# Side-chain preferences of a nanobody modelled against a Nocardioides aminoglycoside phosphotransferase

The target is an aminoglycoside phosphotransferase from Nocardioides, or possibly one domain of it, and the binder is a 122-residue nanobody.

Target sequence: MPDLPPAEVLDLFAVPGDLARLPGDRGGRVRAGDLLLSPGRDPETQAWLSPLLARLAVRLDERPGRRPRDLRIAMPVPARDGSWVVRGWGASRYEPGTDVCDDLDVTLAAGRLLHAELDSLVRERPTGLDADPGSAGPDQLVHAALDGNVLLDARGAPVVIDVTPAWRTVRWAEQECRRSFRLRQAEASPT

Starting binder sequence: QVQLQESGGGLVQPGGSLRLSCAASGFTSDTFAMYWVRQAPGEGREWVSVIHLIVGIKYYADSVKGRFTIARDNVKNTLYLLMDSLKSDDTAVYYCAAFTFRIRTLKVDEHWGQGTQVTVSS

Predicted starting complex, target first:
């Protein structure tokens, strides 16, 4: 189980108040007020991914005709020194009362919406991502870890968190989500 | 190309105030963060304050918190540092910096000004 964030992480992200676990979470995330702290972040990846996701989060929030249940992406929050990752931890905005989605169909539907947005913005493979030589295409920027990384608010609006980038097909990303979900179900079954 | 030019430095008494300006030219919508950084004689560079333009967050170093205010005027394309209650250890060259992100290439770049001298002396 992941440890709590070290003091440096709390200081540099200006973390308020008491820490709590994210309800229903299996990923070691920690919330404090309107912040979500996520372990296992790679500084080189977040250096480009976080500005991209910040731009997308604003686009979605300001889109003309936006409805309350439309997709949102958690706004990345930088540390005080301008970095996006401190000791493997990153931060994003958290809305109190949102919980991890454990419904595979809802998670996949949020993923399709996310992937359409990413395809419209990112036309070329990012330098740090490897191509799949066996891919029949079309490859695009996808979230490789959808399972457990979609939150729902009280109205059922999805919020994507902790994007794990890959250059793959949407079908591949959905298959990875299904595989992860199936493995979790198998681990939870007594035999 | 983003080009940055600082101004507003000078000699001031302890307890005094200054307003630094950083005029940006060639500015693009790609800029996501701007900084004030200072360097005292014989010392390394120390970040002073940052404004994250997209996220909408302002941060201050502990040494200046409560005394300095960062602000941006989008119409004039100018970053400000309002410095109050100045102390002798605030004496430094102050630099403005900007970070840009090009979404098509996912590239982050740094841009720096030439600096402006602030001297706090009785």
């Amino acid at each position: 189980m992941p440890d709590l964030p070290p003091a440096e992480v709390l200081d540099l992200f200006a973390v308020p108040g008491d820490l709590a676990r994210l309800p229903g979470d299996r990923g070691g995330r920690v919330r404090a007020g309107d912040l979500l702290l996520s372990p296992g972040r790679d500084p080189e990846t977040q250096a480009w991914l976080s500005p991209l996701l910040a731009r997308l989060a604003v686009r979605l929030d300001e889109r003309p005709g936006r409805r309350p249940r439309d997709l949102r992406i958690a706004m990345p929050v930088p540390a005080r020194d301008g970095s996006w990752v401190v000791r493997g931890w990153g931060a994003s905005r958290y809305e109190p009362g949102t919980d991890v989605c454990d419904d595979l169909d809802v998670t996949l539907a949020a993923g399709r919406l996310l992937h359409a947005e990413l395809d419209s913005l990112v036309r070329e493979r990012p330098t740090g991502l490897d191509a799949d030589p066996g891919s029949a295409g079309p490859d695009q920027l996808v979230h490789a870890a959808l399972d457990g990384n979609v939150l729902l608010d009280a109205r059922g609006a999805p919020v994507v968190i902790d994007v794990t980038p890959a250059w793959r097909t949407v079908r591949w990303a959905e298959q990875e989500c299904r595989r992860s979900f199936r493995l979790r179900q198998a681990e939870a079954s007594p035999t | 190309q983003v080009q940055l030019q600082e101004s507003g430095g000078g000699l001031v008494q302890p307890g005094g105030s200054l307003r630094l300006s950083c005029a940006a030219s060639g500015f693009t919508s790609d800029t996501f963060a701007m900084y004030w950084v200072r360097q005292a004689p014989g010392e390394g560079r120390e970040w002073v304050s940052v404004i994250h333009l997209i996220v909408g967050i302002k941060y201050y170093a502990d040494s200046v918190k409560g005394r300095f205010t960062i602000a941006r005027d989008n119409v004039k394309n100018t970053l400000y540092l309002l410095m109050d209650s100045l102390k002798s250890d605030d004496t430094a060259v102050y630099y403005c910096a900007a970070f840009t992100f090009r979404i098509r290439t996912l590239k982050v770049d740094e841009h720096w000004g030439q600096g402006t001298q602030v001297t706090v002396s009785s």

Numbering is sequential along each chain and follows no antibody scheme. The target site comprises a helix bearing W48, P51, L52, A54 and R55, a loop running from M75 to W84, and the stretch from L121 to P126. Every structure and binding outcome described here is predicted rather than measured.

In the starting binder, CDR1 hydrogen bonds to target R55 and G82, CDR2 lies against the helix and the loop around P78, and CDR3 covers nonpolar side chains around L52. Each variant is compared with the reference, meaning the best design so far, and its changes are carried forward only if it ranks higher.

(1) If L106Y is made in the starting binder, predicted binding goes down sharply. Leucine at this CDR3 position rests against target W48, L52 and P126, whereas the tyrosine variant cannot be placed reliably. A larger ring with a polar hydroxyl may fit this nonpolar patch poorly.

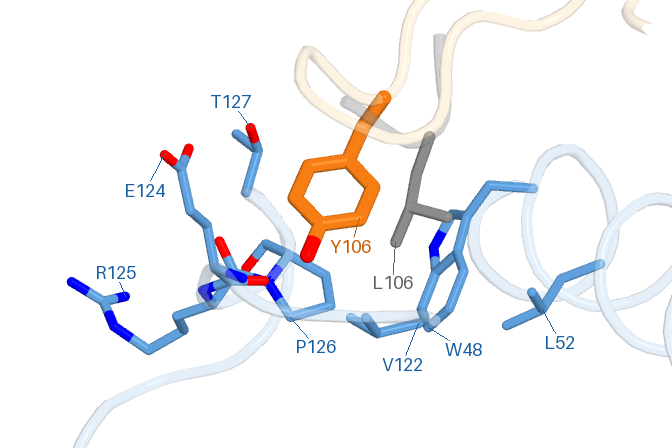
L106Y overlaid on the reference pose near target W48, L52 and P126, with the old side chain gray, the new one orange and target residues blue. Only one of the repeated predictions is pictured each time, with dashes for its possible hydrogen bonds; a bond that most other predictions lack is treated as absent in the text.

(2) The binder is changed by I54L, with essentially no net effect on predicted binding. In CDR2, leucine keeps isoleucine's contacts with target A54 and R55 and also reaches V58. The added contact brings no evident benefit, and I54 stays.

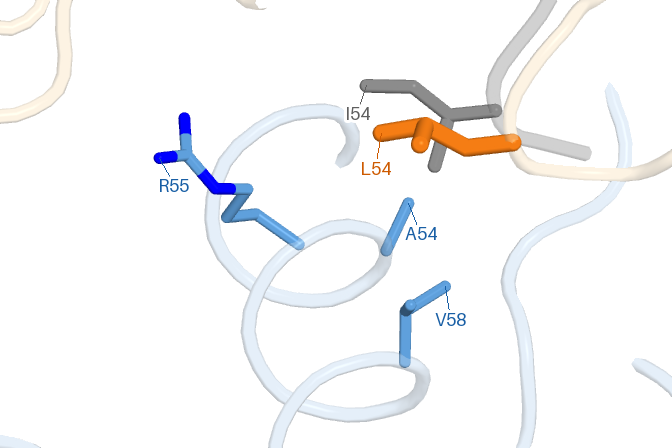
I54L beside target A54, R55 and V58.

(3) The predicted outcome for L106F, relative to the reference, is a large loss. Leucine's fit against target W48, L52 and P126 gives way to an uncertain binding mode. Since phenylalanine has no hydroxyl, the bulk or flat shape of the ring is the likelier difficulty.

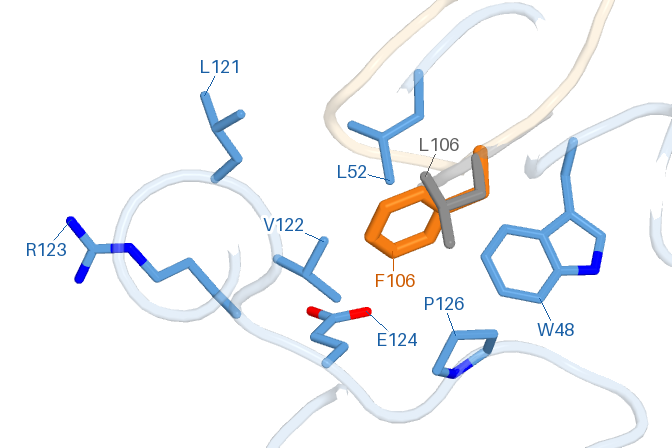
L106F among target W48, L52, V122 and P126.

(4) With V108M in this binder, modelled binding goes down. The CDR3 valine only grazes target A47, and the methionine variant has no dependable placement. A longer side chain may be awkward here, but so faint a contact explains little.

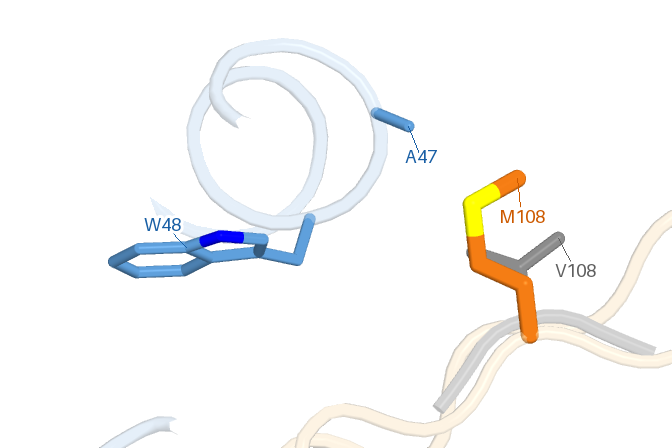
V108M next to target A47 and W48.

(5) The binder is changed by Y35L, and severe impairment is predicted. The CDR1 tyrosine lies against target D81 and G82 and hydrogen bonds to the G82 backbone. Leucine lacks both the reach and the hydroxyl, which may be why no convincing complex emerges.

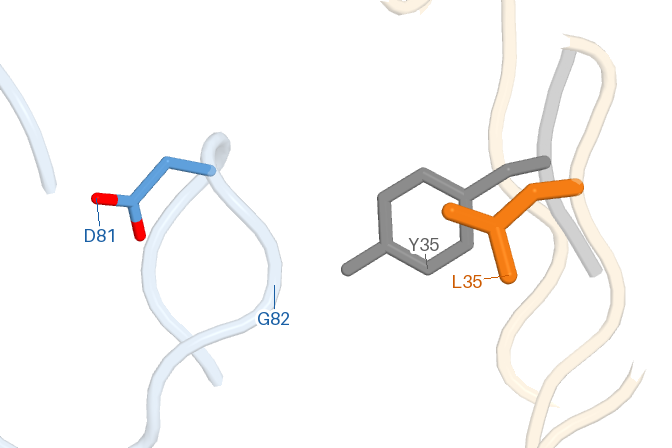
Y35L with target D81 and G82.

(6) The computed outcome for V50E with L106V is a large loss. In the reference, V50 of CDR2 brushes target R80 and L106 meets W48, L52 and P126; the variant's position is unresolved. Glutamate may bring charge into a sheltered spot, or valine may be too short, but the effects cannot be separated.

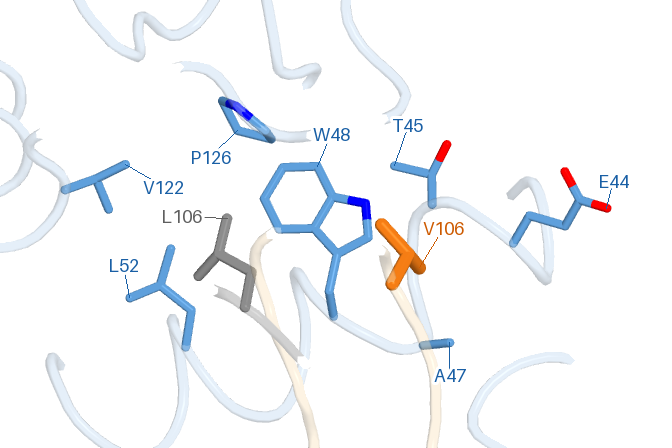
L106V overlaid on the reference pose near target W48, L52 and P126.

(7) If L106W is introduced, expected binding goes down. No trustworthy arrangement replaces leucine's contacts with target W48, L52 and P126. All three aromatic substitutions fare worse than leucine, although the largest costs least, suggesting that shape matters beyond volume alone.

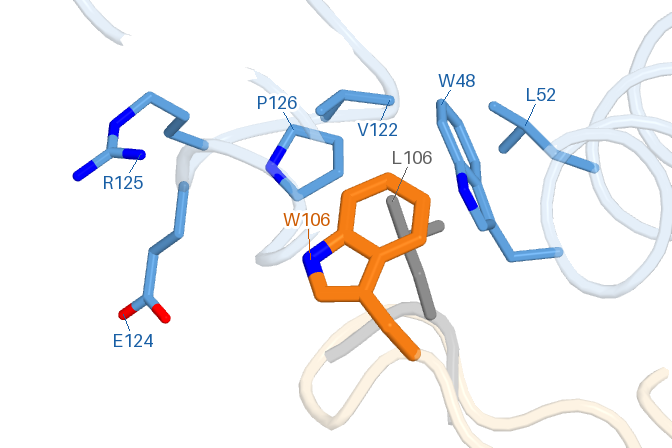
L106W beside target W48, L52, V122 and P126.

(8) The binder is changed by T31I, and what follows is a predicted enhancement. Threonine in CDR1 skims target R55, while isoleucine makes no persistent target contact, so the contacts do not explain the gain. This variant becomes the reference.

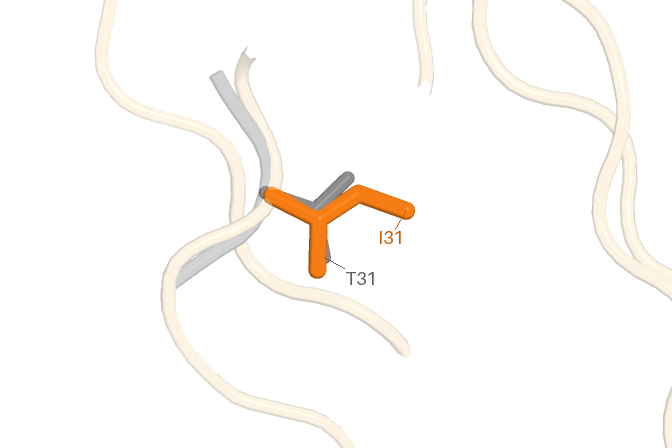
T31I, with no target residue near enough to draw.

(9) The modelled outcome for I54V with F101Y is a gain. The smaller valine still meets target A54 and R55. In CDR3, tyrosine preserves phenylalanine's contacts with target W48, P51 and L52 and adds a hydrogen bond to the W48 backbone. Elsewhere, binder S29 regains a backbone hydrogen bond to R55, while binder Y35 and W47 draw back from G82 and D81, respectively. Neither change can be credited alone, and both enter the reference.

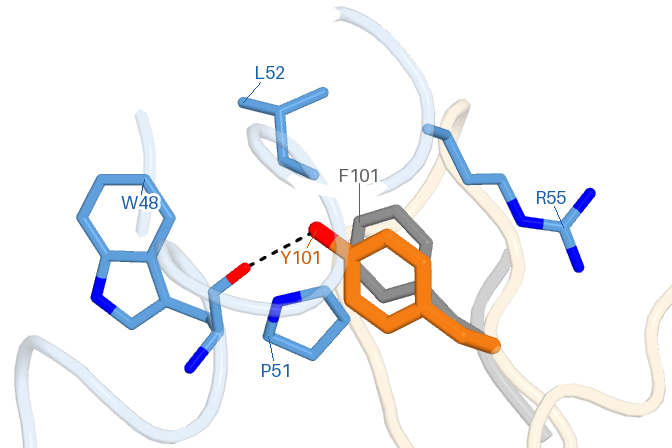
F101Y against target W48, P51, L52 and R55.

(10) If D30I and I103T are made together, predicted binding falls steeply. In the reference, D30 of CDR1 has a backbone hydrogen bond to target R55, and I103 of CDR3 sits against L52, R55 and L121. The variant cannot be positioned with confidence. Either losing negative charge near the arginine or shrinking a nonpolar contact could be responsible.

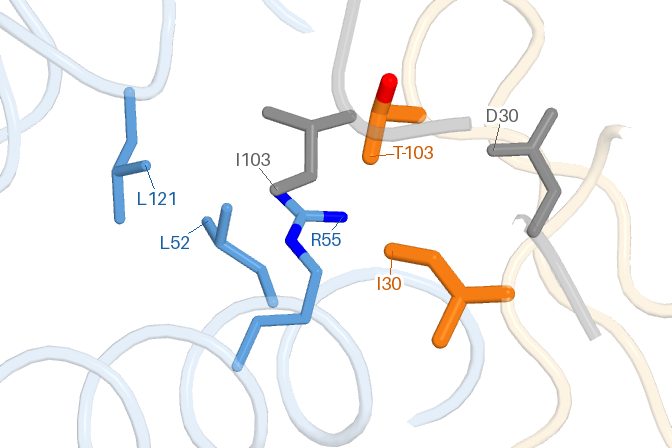
D30I and I103T with target L52, R55 and L121.

(11) The binder is changed by R104S, with no appreciable effect on computed binding. Neither arginine nor serine at this CDR3 position engages the target consistently, which fits the neutral result. The reference keeps R104.

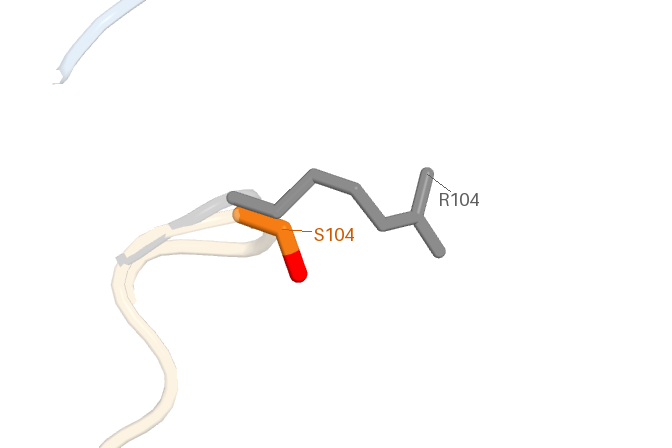
R104S, with no target residue within drawing range.

(12) The predicted outcome for Y35L with Y101G is a large loss. Binder Y35 now only brushes target G82, but Y101 covers W48, P51 and L52 and bonds to the W48 backbone. Glycine removes that side chain and probably loosens CDR3, and the complex is left undefined. Y35L was already damaging alone, so glycine's share is unknown.

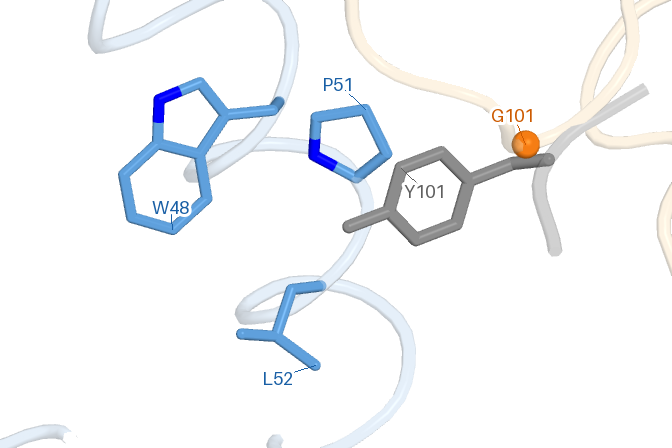
Y101G overlaid on the reference pose near target W48, P51 and L52.

(13) If V55Q is made, modelled binding drops sharply. The CDR2 valine nestles among target M75, V77, P78 and W84, with a backbone hydrogen bond to R93. Glutamine retains only M75 and P78 and adds a hydrogen bond to the P76 backbone, while binder S29 and V54 lose their contacts with R55. The new polar bond apparently cannot repay the lost packing.

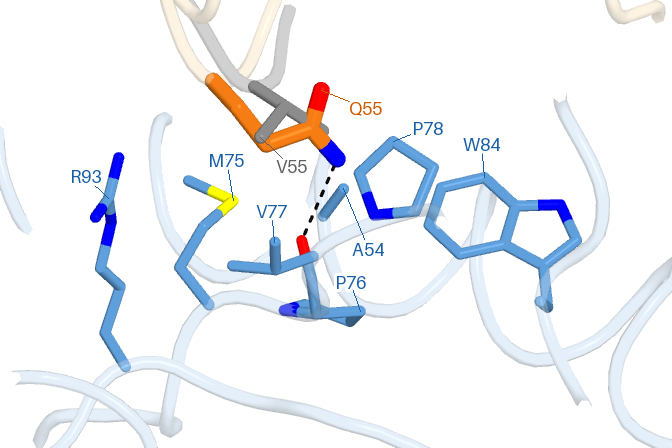
V55Q among target M75, P76, V77, P78, W84 and R93.

(14) The binder is changed by Y101L and R104S, and enhancement is predicted. Leucine keeps target P51 and L52 but gives up W48. Position 104, previously unengaged, now contacts target R123 and forms backbone-to-backbone hydrogen bonds with R123 and E124. Binder F32, T105 and V108 gain contacts with P51, E124 and W48, respectively, although V55 loses V77 and R93. Because R104S alone was neutral, leucine appears decisive, perhaps by letting CDR3 settle differently; whether it needs the serine is untested. Both changes enter the reference.

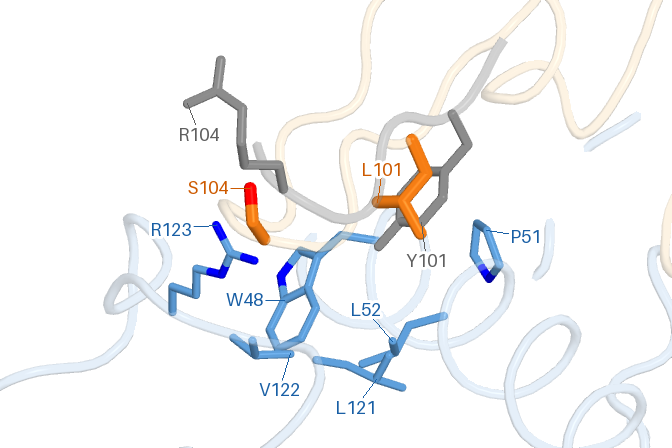
Y101L and R104S with target W48, P51, L52 and R123.

(15) The computed outcome for H52A with I103L is a large loss. In CDR2, alanine scarcely reaches target P78, against which histidine rested. Leucine at 103 keeps target R55 but loses L121, and binder S104 no longer leans on R123. New contacts from binder W47 to D81 and L101 to W48 do not compensate. Either change could account for the result.

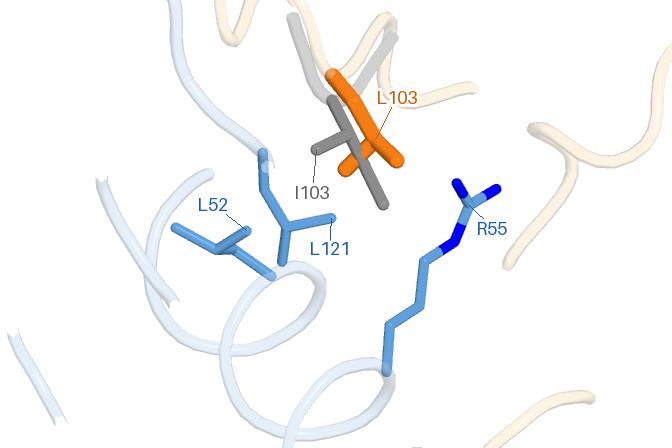
I103L near target L52, R55 and L121.

(16) If I31V and V55P are combined, expected binding goes down. Binder I31 by now has a backbone hydrogen bond to target R55, which V31 lacks. Proline retains target M75 but loses P78 and W84, while binder V54 trades R55 for M75 and L101 gains W48. Proline's constrained backbone may distort CDR2, although its effect is not isolated. The reference stands.

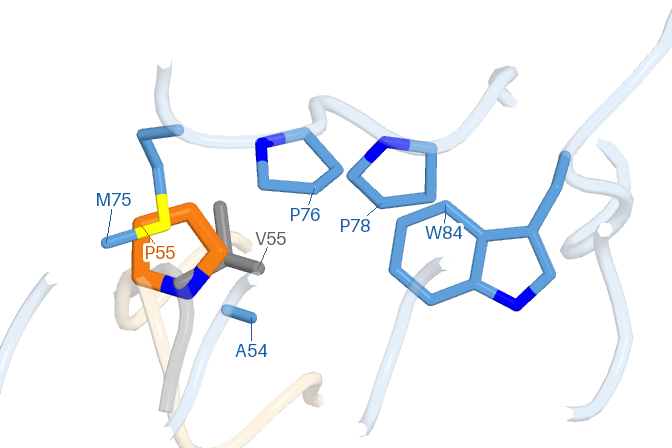
V55P beside target M75, P78 and W84.

The best design overall is variant 14, which carries T31I, I54V, F101L and R104S relative to the start. Its predicted binding is far better than that of the starting binder, and its interface is modelled with confidence.

Final binder sequence: QVQLQESGGGLVQPGGSLRLSCAASGFTSDIFAMYWVRQAPGEGREWVSVIHLVVGIKYYADSVKGRFTIARDNVKNTLYLLMDSLKSDDTAVYYCAAFTLRISTLKVDEHWGQGTQVTVSS

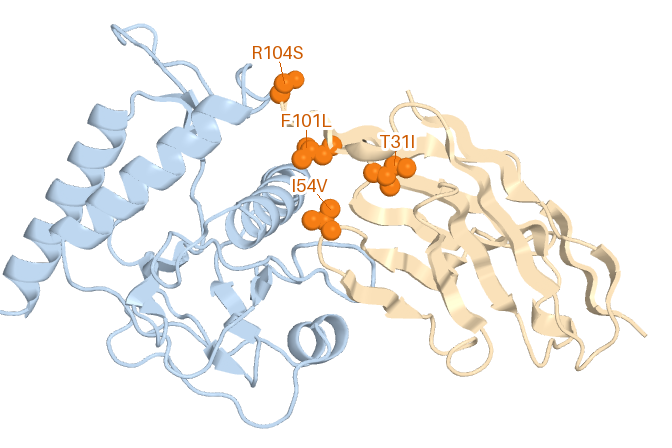
The final complex, with the target pale blue, the binder pale orange and side chains that differ from the start shown as orange spheres.

Against this target, the predictions favor aliphatic side chains in CDR3: L101 on target P51 and L52, I103 on R55 and L121, L106 among W48, L52, V122 and P126, and V108 on W48. In CDR2 they favor a compact nonpolar V55 against target M75, P78 and W84, supported by H52 and Y59 at P78, while position 54 accepts valine, isoleucine or leucine. Polar contacts rely largely on backbone atoms, linking binder residues 29 to 31 with R55 and S104 with R123 and E124, alongside a salt bridge from framework D62 to target R80.

The predictions disfavor aromatic rings at binder position 106, glutamine at 55, methionine at 108 and leucine in place of Y35. Changes at 30, 50, 52 and 103, valine at 31 or 106, glycine at 101 and proline at 55 also warrant caution, although each is seen only together with another change.